# A nanobody interface on 2-amino-thiazoline-4-carboxylic acid hydrolase

The surface that the nanobody covers on 2-amino-thiazoline-4-carboxylic acid hydrolase, an enzyme from Pseudomonadota, combines several helical segments, one rich in acidic residues, with an adjoining loop. All structures and binding effects described here come from computation, and none has been measured.

Target sequence: MAASSPAGKDIEVTQQGHDKELPTLTRRRIQAEVIGPIYAEMVAAIGEEKAQAILDAAIRKAAVAEGKHFAALAPGGVTSMADFIKLYDLWTHDGALEIEVLEASDTTFNFDVTRCRYAESYREMGLGQIGHLMSCNRDGTFCQGYDPNIQLDRKQTIMAGAPRCTFRYSYKSEAE

Starting nanobody: EVQLVESGGGLVQAGGSLRLSCVASGISEFSLAHAWYRQPPGNERDWVATIAYDEIEQADSVKGRFTVSRDNAKNTLYLQMNSLEPEDTATYYCWDISGDIWGQGTLVTVSS

The predicted pose of the binder on its target:
């Protein structure tokens, strides 16, 4: 049936804009659906220790590459703590992480995560034992790609069973 | 079917030590017990410490006093508790991080 010519149906809505990126939480769930079975096969073939080492190495490399990608998108090719703080919406979007900010400045981004839907998703999928490898280990290594002067110190994670994650990012700018 | 069984709890005077054990049974290709929690009387369950892969995380309240370790050959998770204080009185549980499975708990009472 051809579209009618009434005024409301003659209006074509064309959106100028970017392809909408999948939310990070959705991307991690999709990735986990494939990583889980692969991990199980690796454990059966080479044991848990080697399987986890391979997974950890692969995810850390992916995090560095992602960091480099976003650094290349920075205006003028210049990264900063302030821009990193703004970029962090990629992981908190739609409440995927609920956070309590303790300090945010040009050299410091300290916050606690009080709810982590990445951890909830992995546990629902029966993948809690590799959740830290699939997500949490990305956080510091992302910075290696994005801006290696940004360093993470995090001593507790919800993924590992703590009541909150204790994120302490600092900018280590040294004149050399 | 996986079961977690804690043992080693008891009555100890302040300043004393205990070692808790958690044995996983029901055979798995993985070690299932990775973490300890505790529930003080009349309170919610609190996270104590986790050992997973090559990483240890622990609550600030027990740092320097408690040590988590694992013997994979025996499929056993340990919690060494030193310098015990009355505030450490609780039922201690081990927890399977992958399947959200809990043990039945072992009671630790620290008298002053």

Residues are numbered sequentially along each chain, without an antibody numbering scheme. Initially, the binder's CDR1 lies near target Val43 and Glu48, and CDR3 meets target Arg123, Gly128 and Gln129. CDR2 reaches from the helices to the target's Lys155–Pro163 loop, which framework residues Tyr37 and Trp47 also contact. Every replacement is in the binder, and each variant is built on and compared with the incumbent, the best design so far.

## Contacts along the target's helices

The first variant combines Phe30Gly and Ser31Asp in CDR1, Glu55Ser in CDR2 and Ser98Asp in CDR3. Phe30 rests on target Val43 and Glu48, Ser31 grazes Glu48, Glu55 grazes His132 and Asn137, and Ser98 lies against Gln129. The combination is expected to hurt. No reliable binding orientation emerges, and the four effects cannot be separated.

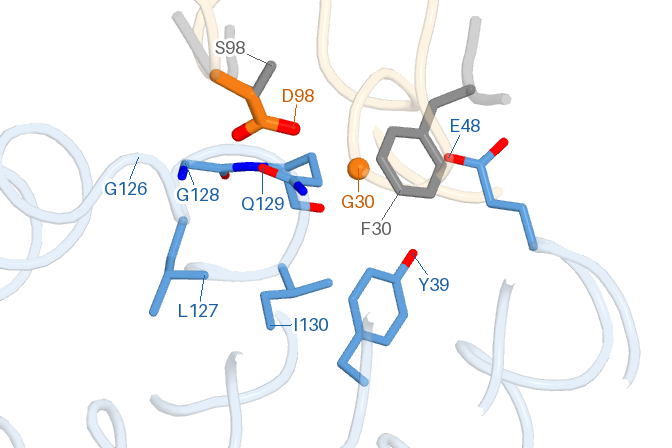
Ser98Asp and Phe30Gly overlaid on the incumbent's pose near target Gln129 and Glu48, with old side chains gray, new ones orange and target residues blue. In every panel, a dashed line is a polar contact in that particular model; some don't hold up in repeat predictions, and the text doesn't count them.

Tyr53Phe removes the hydroxyl from a CDR2 ring that sits against target Gln52, Ala53, Asp56 and Leu133. This is computed to be unfavorable. The complex becomes uncertain; the hydroxyl may suit these partly polar surroundings, although no hydrogen bond supports that explanation.

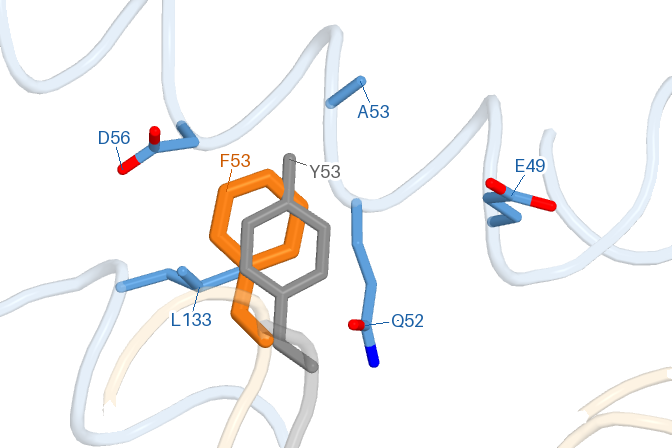
Tyr53Phe beside target Gln52, Ala53, Asp56 and Leu133.

Ser31Glu lengthens and charges a side chain that only brushes target Glu48. The replacement is expected to hurt, leaving the binder without a dependable placement. Repulsion from target Glu48 and Glu49 is a plausible cause, and may also affect the earlier aspartate here.

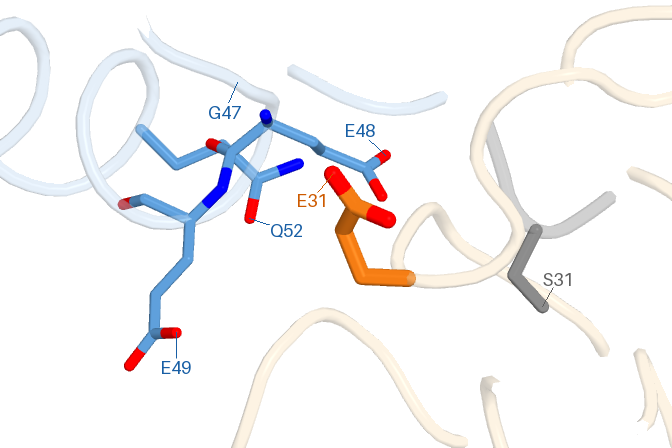
Ser31Glu overlaid on the incumbent's pose near target Glu48 and Glu49.

Ala52Met extends a CDR2 residue that has no consistent contact with the target. It is computed to be strongly favorable, and the variant becomes the incumbent. Met52 packs against target His132 and Ala160, while Tyr53 loses contact with target Leu133. The flexible, nonpolar chain probably fills space between helix and loop that alanine cannot reach.

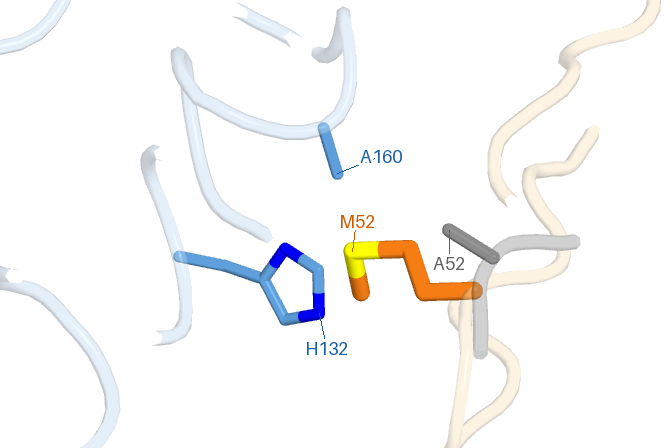
Ala52Met with target His132 and Ala160.

## CDR1 and the region around target Gln129

In CDR1, Leu32Thr shortens a side chain lying across target Glu48, Glu49 and Gln52. The computed effect is essentially neutral, so Leu32 stays. Threonine retains only the Glu48 contact, suggesting that leucine's wider coverage of this polar surface is worth little.

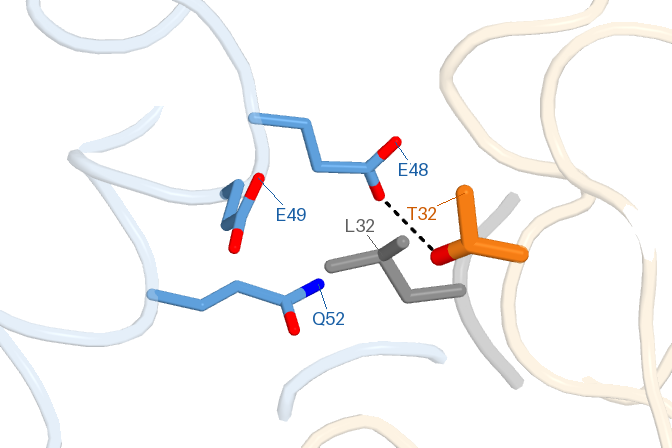
Leu32Thr beside target Glu48, Glu49 and Gln52.

Ser98Leu puts a larger, nonpolar group where serine meets target Gln129. It is expected to hurt considerably. Leucine contacts target Gly126 instead, while Leu32 loses target Gln52 and Ile97 loses target Ala160. The added bulk seems to displace neighboring parts of the interface.

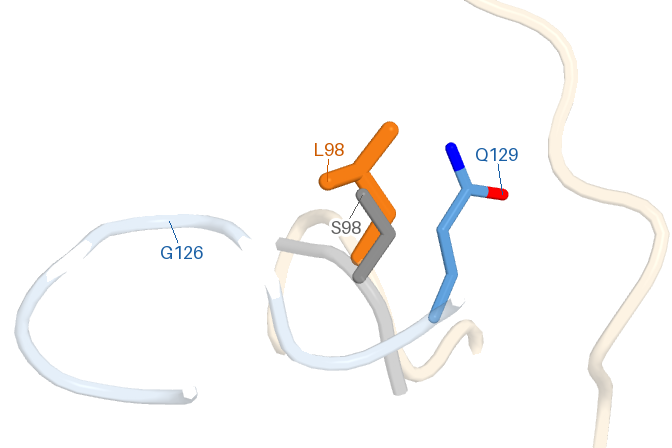
Ser98Leu with target Gly126 and Gln129.

Leu32Val, Thr50Leu, Tyr53Gly and Asp54Asn come together. Leu32 and Tyr53 cover the target helix around Gln52, Thr50 hydrogen-bonds to the backbone of target Ala160, and Asp54 forms a salt bridge with target Arg60 near the like-charged Asp56. The set is computed to be strongly unfavorable. No credible complex results, perhaps because a hydroxyl, a ring and a charge disappear at once.

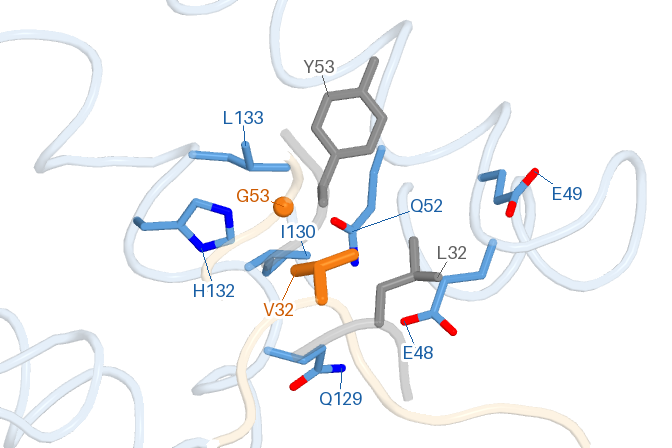
Leu32Val and Tyr53Gly overlaid on the incumbent's pose near target Glu48, Gln52 and Leu133.

## The target's Lys155–Pro163 loop and its surroundings

Glu57Gln neutralizes a CDR2 residue that packs on target Gln156 and Thr157 and hydrogen-bonds to both the side chain and backbone of Thr157. This is expected to help, and Gln57 joins Met52 in the incumbent. Glutamine keeps the Thr157 bonds, bonds to target His132 as the starting glutamate did, and packs on target Lys155 and Gln156. An amide can both donate and accept hydrogen bonds, and is probably easier to bury than a carboxylate.

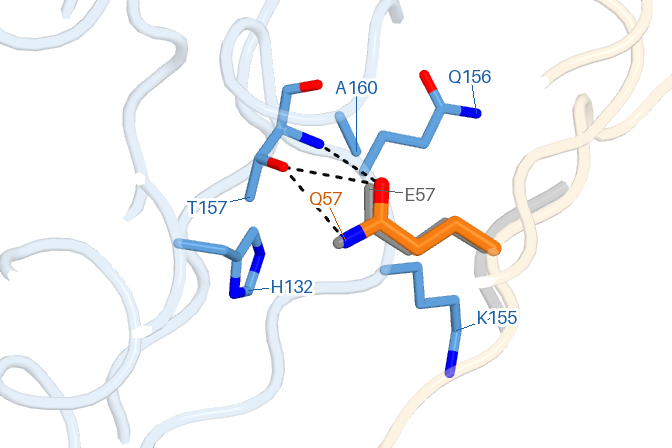
Glu57Gln among target His132, Lys155, Gln156 and Thr157.

Ile97Leu moves the branch point of a CDR3 side chain resting on target Ala160. Little change is expected, and Ile97 is retained. Leucine lightly touches target Arg123, Gly128, Gln129, Met159 and Ala160, apparently trading one firm contact for several loose ones.

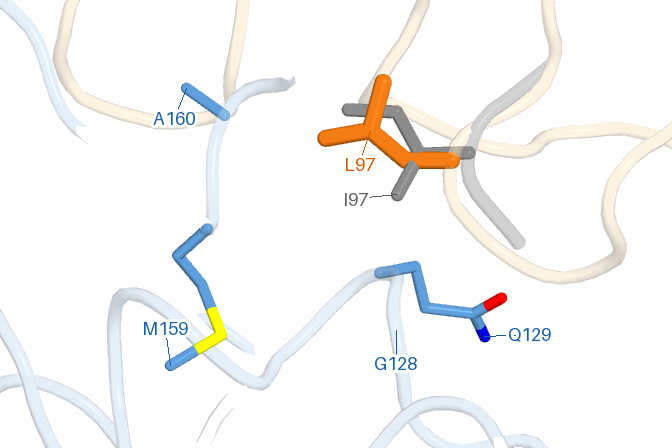
Ile97Leu near target Gly128, Gln129, Met159 and Ala160.

Asp54Leu removes a carboxylate that pairs with target Arg60 and hydrogen-bonds to Asn137, close to the target's own Asp56. The exchange is computed to be about neutral and is not adopted. Leucine makes no lasting contact, but Tyr53 regains target Leu133. That packing, with relief of the repulsion from Asp56, may offset the lost polar interactions.

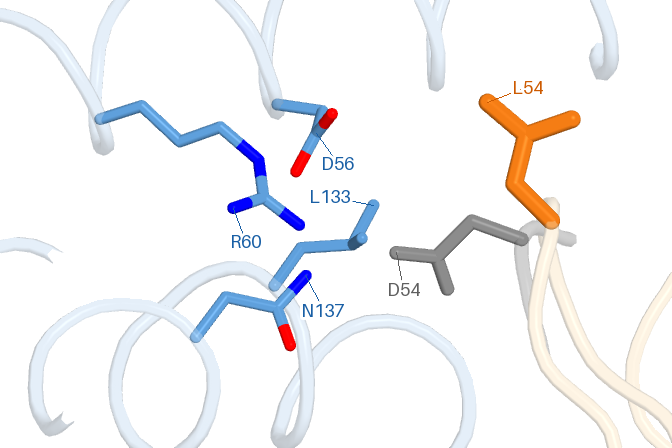
Asp54Leu near target Asp56, Arg60, Leu133 and Asn137.

Another variant carries Phe30Lys, Thr50Phe, Tyr53Met and Gln57Phe. Phe30 now only skims target Glu48, Tyr53 lies on the helix around target Gln52, and Thr50 and Gln57 hydrogen-bond to the target loop. Together the replacements are expected to hurt badly. The binder's position is unresolved; two rings unable to reproduce those bonds could contribute, though neither is isolated.

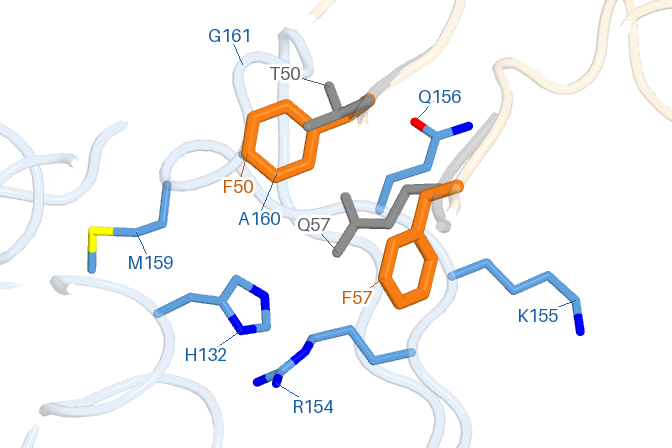
Gln57Phe and Thr50Phe overlaid on the incumbent's pose near target His132, Gln156 and Ala160.

Glu29Trp, Gln57Tyr, Gln58His and Ser98His introduce four aromatic side chains. Glu29 and Gln58 have marginal contacts with target Val43 and Gln156 respectively, Gln57 bonds to His132 and Thr157, and Ser98 meets Gln129. This combination is computed to be highly unfavorable. It yields no trustworthy arrangement, and crowding at 57 or 98 is only one possible reason.

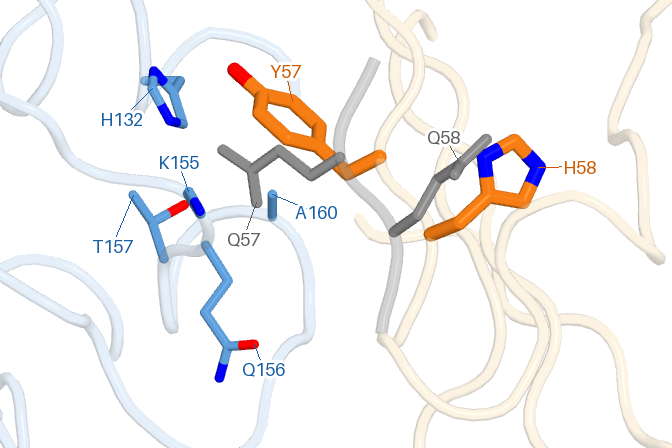
Gln57Tyr and Gln58His near target His132, Gln156 and Thr157.

Thr50Ile alters a residue that both packs on target Ala160 and hydrogen-bonds to its backbone. On its own, it is expected to hurt severely, and no convincing complex forms. Isoleucine preserves threonine's branching but is larger and lacks the hydroxyl, so this site probably needs a compact polar group. The variants containing leucine or phenylalanine here fit that reading.

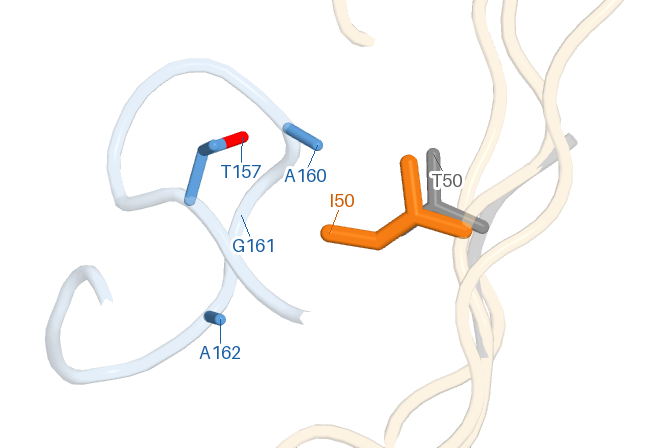
Thr50Ile overlaid on the incumbent's pose near target Thr157, Ala160 and Gly161.

## The three CDRs across the helical face

Leu32Ile, Tyr53Ile, Ala59Tyr and Ile97Pro span all three CDRs. Leu32 covers target Glu48, Glu49 and Gln52, Tyr53 covers Gln52, Ala53 and Asp56, Ala59 grazes Gln156, and Ile97 rests on Ala160. The computed effect is strongly unfavorable. Ile32 packs on target Glu48, Gln52 and Gln129, with a backbone bond to Glu48, and Trp95 gains target Arg123. However, Ile53 retains only Gln52, Tyr59 makes no steady contact, and Pro97 shifts to Gly128. Lost packing at 53 and 97 may outweigh the gains.

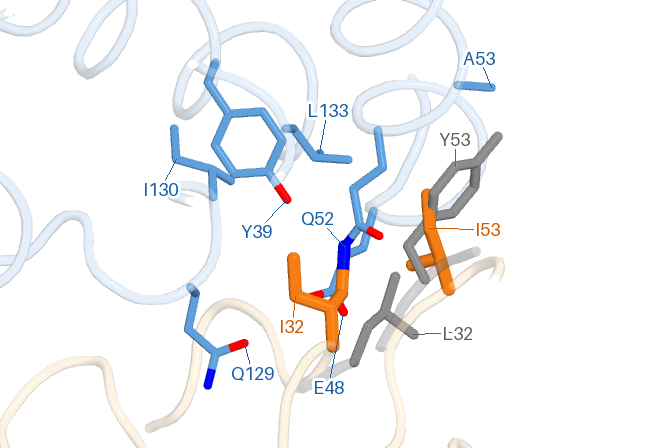
Leu32Ile and Tyr53Ile near target Glu48, Gln52, Ala53 and Gln129.

Phe30Arg and Ser31Thr are combined with Tyr53Phe and Ile97Leu. Phe30 and Ser31 skim target Glu48, with Ser31 also near Gln129; Tyr53 lies on Gln52, Ala53 and Asp56, and Ile97 on Ala160. The set is expected to help, and all four enter the incumbent.

Arg30 packs on and hydrogen-bonds to target Gln129. Thr31 bonds to target Glu48 through its side chain, and to Glu48 and Gln129 through its backbone, while Leu32 exchanges its packing for a backbone bond to Gln129. Phe53 adds target Leu133, Leu97 packs on Gln129 and Ala160 with a backbone bond to Arg123, and Ser98 meets Gly128. Individually, on earlier incumbents, Tyr53Phe is unfavorable and Ile97Leu neutral. The new CDR1 hydrogen bonds are thus a plausible source of the gain, but no single replacement can be credited.

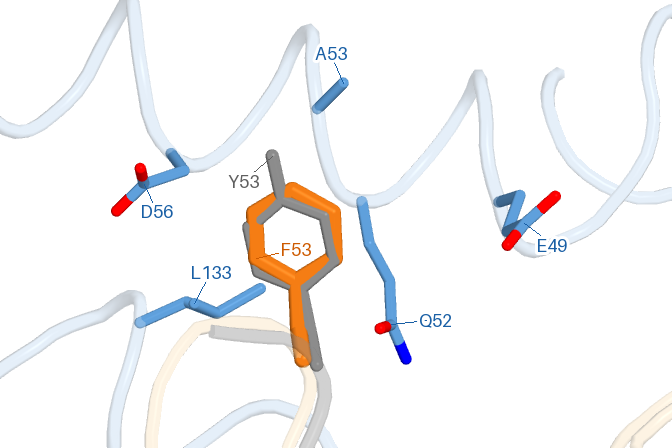
Tyr53Phe beside target Gln52, Ala53, Asp56 and Leu133.

Thr31Ser, Leu32Ile, Met52Phe and Leu97Ser are made together. Thr31 and Leu32 supply hydrogen bonds around target Glu48 and Gln129, Met52 packs between His132 and Ala160, and Leu97 contacts Arg123, Gln129 and Ala160. The variant is computed to be markedly unfavorable. Its binding orientation is uncertain; a rigid ring at 52 and reduced nonpolar bulk at 97 are possible causes that remain untested separately.

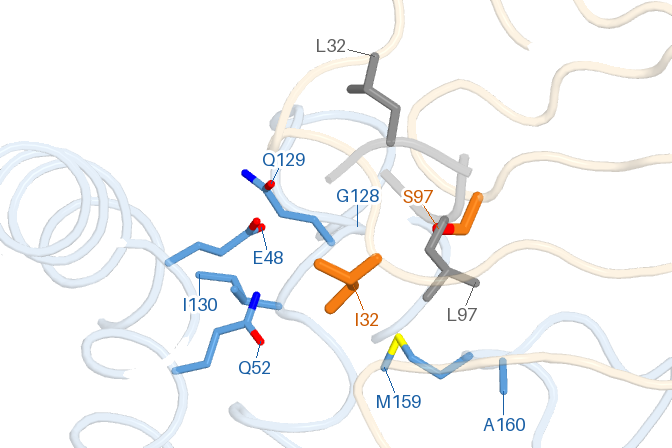
Leu97Ser and Leu32Ile near target Glu48, Gln129 and Ala160.

## What the target asks of a binder

The best design carries Phe30Arg, Ser31Thr, Ala52Met, Tyr53Phe, Glu57Gln and Ile97Leu. Its interface is modelled with confidence, and it is predicted to bind far better than the starting nanobody.

Final nanobody: EVQLVESGGGLVQAGGSLRLSCVASGISERTLAHAWYRQPPGNERDWVATIMFDEIQQADSVKGRFTVSRDNAKNTLYLQMNSLEPEDTATYYCWDLSGDIWGQGTLVTVSS

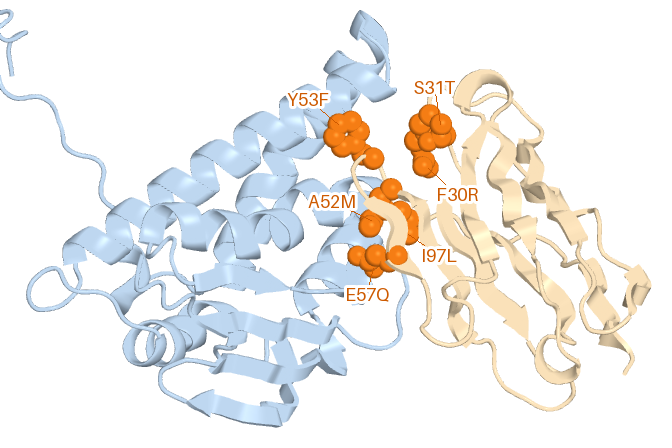
The final complex, with the target pale blue, the binder pale orange and side chains that differ from the start as orange spheres.

The predictions most clearly favor three CDR2 features: a small hydroxyl-bearing residue at 50 for the backbone of target Ala160, a flexible nonpolar chain at 52 between target His132 and Ala160, and a neutral amide at 57 for target His132 and Thr157. Framework Tyr37 and Trp47 also hold the target loop, although neither is varied.

With less certainty, they favor hydrogen-bonding residues at 30 and 31 facing target Gln129 and Glu48, an aromatic ring at 53, a branched aliphatic chain at 97 and a small residue at 98. Whether phenylalanine suits 53 appears to depend on the rest of the design. Side-chain packing at 32 and the salt bridge at 54 seem dispensable. The predictions argue against negative charge at 31, larger nonpolar groups at 50 and bulk at 98.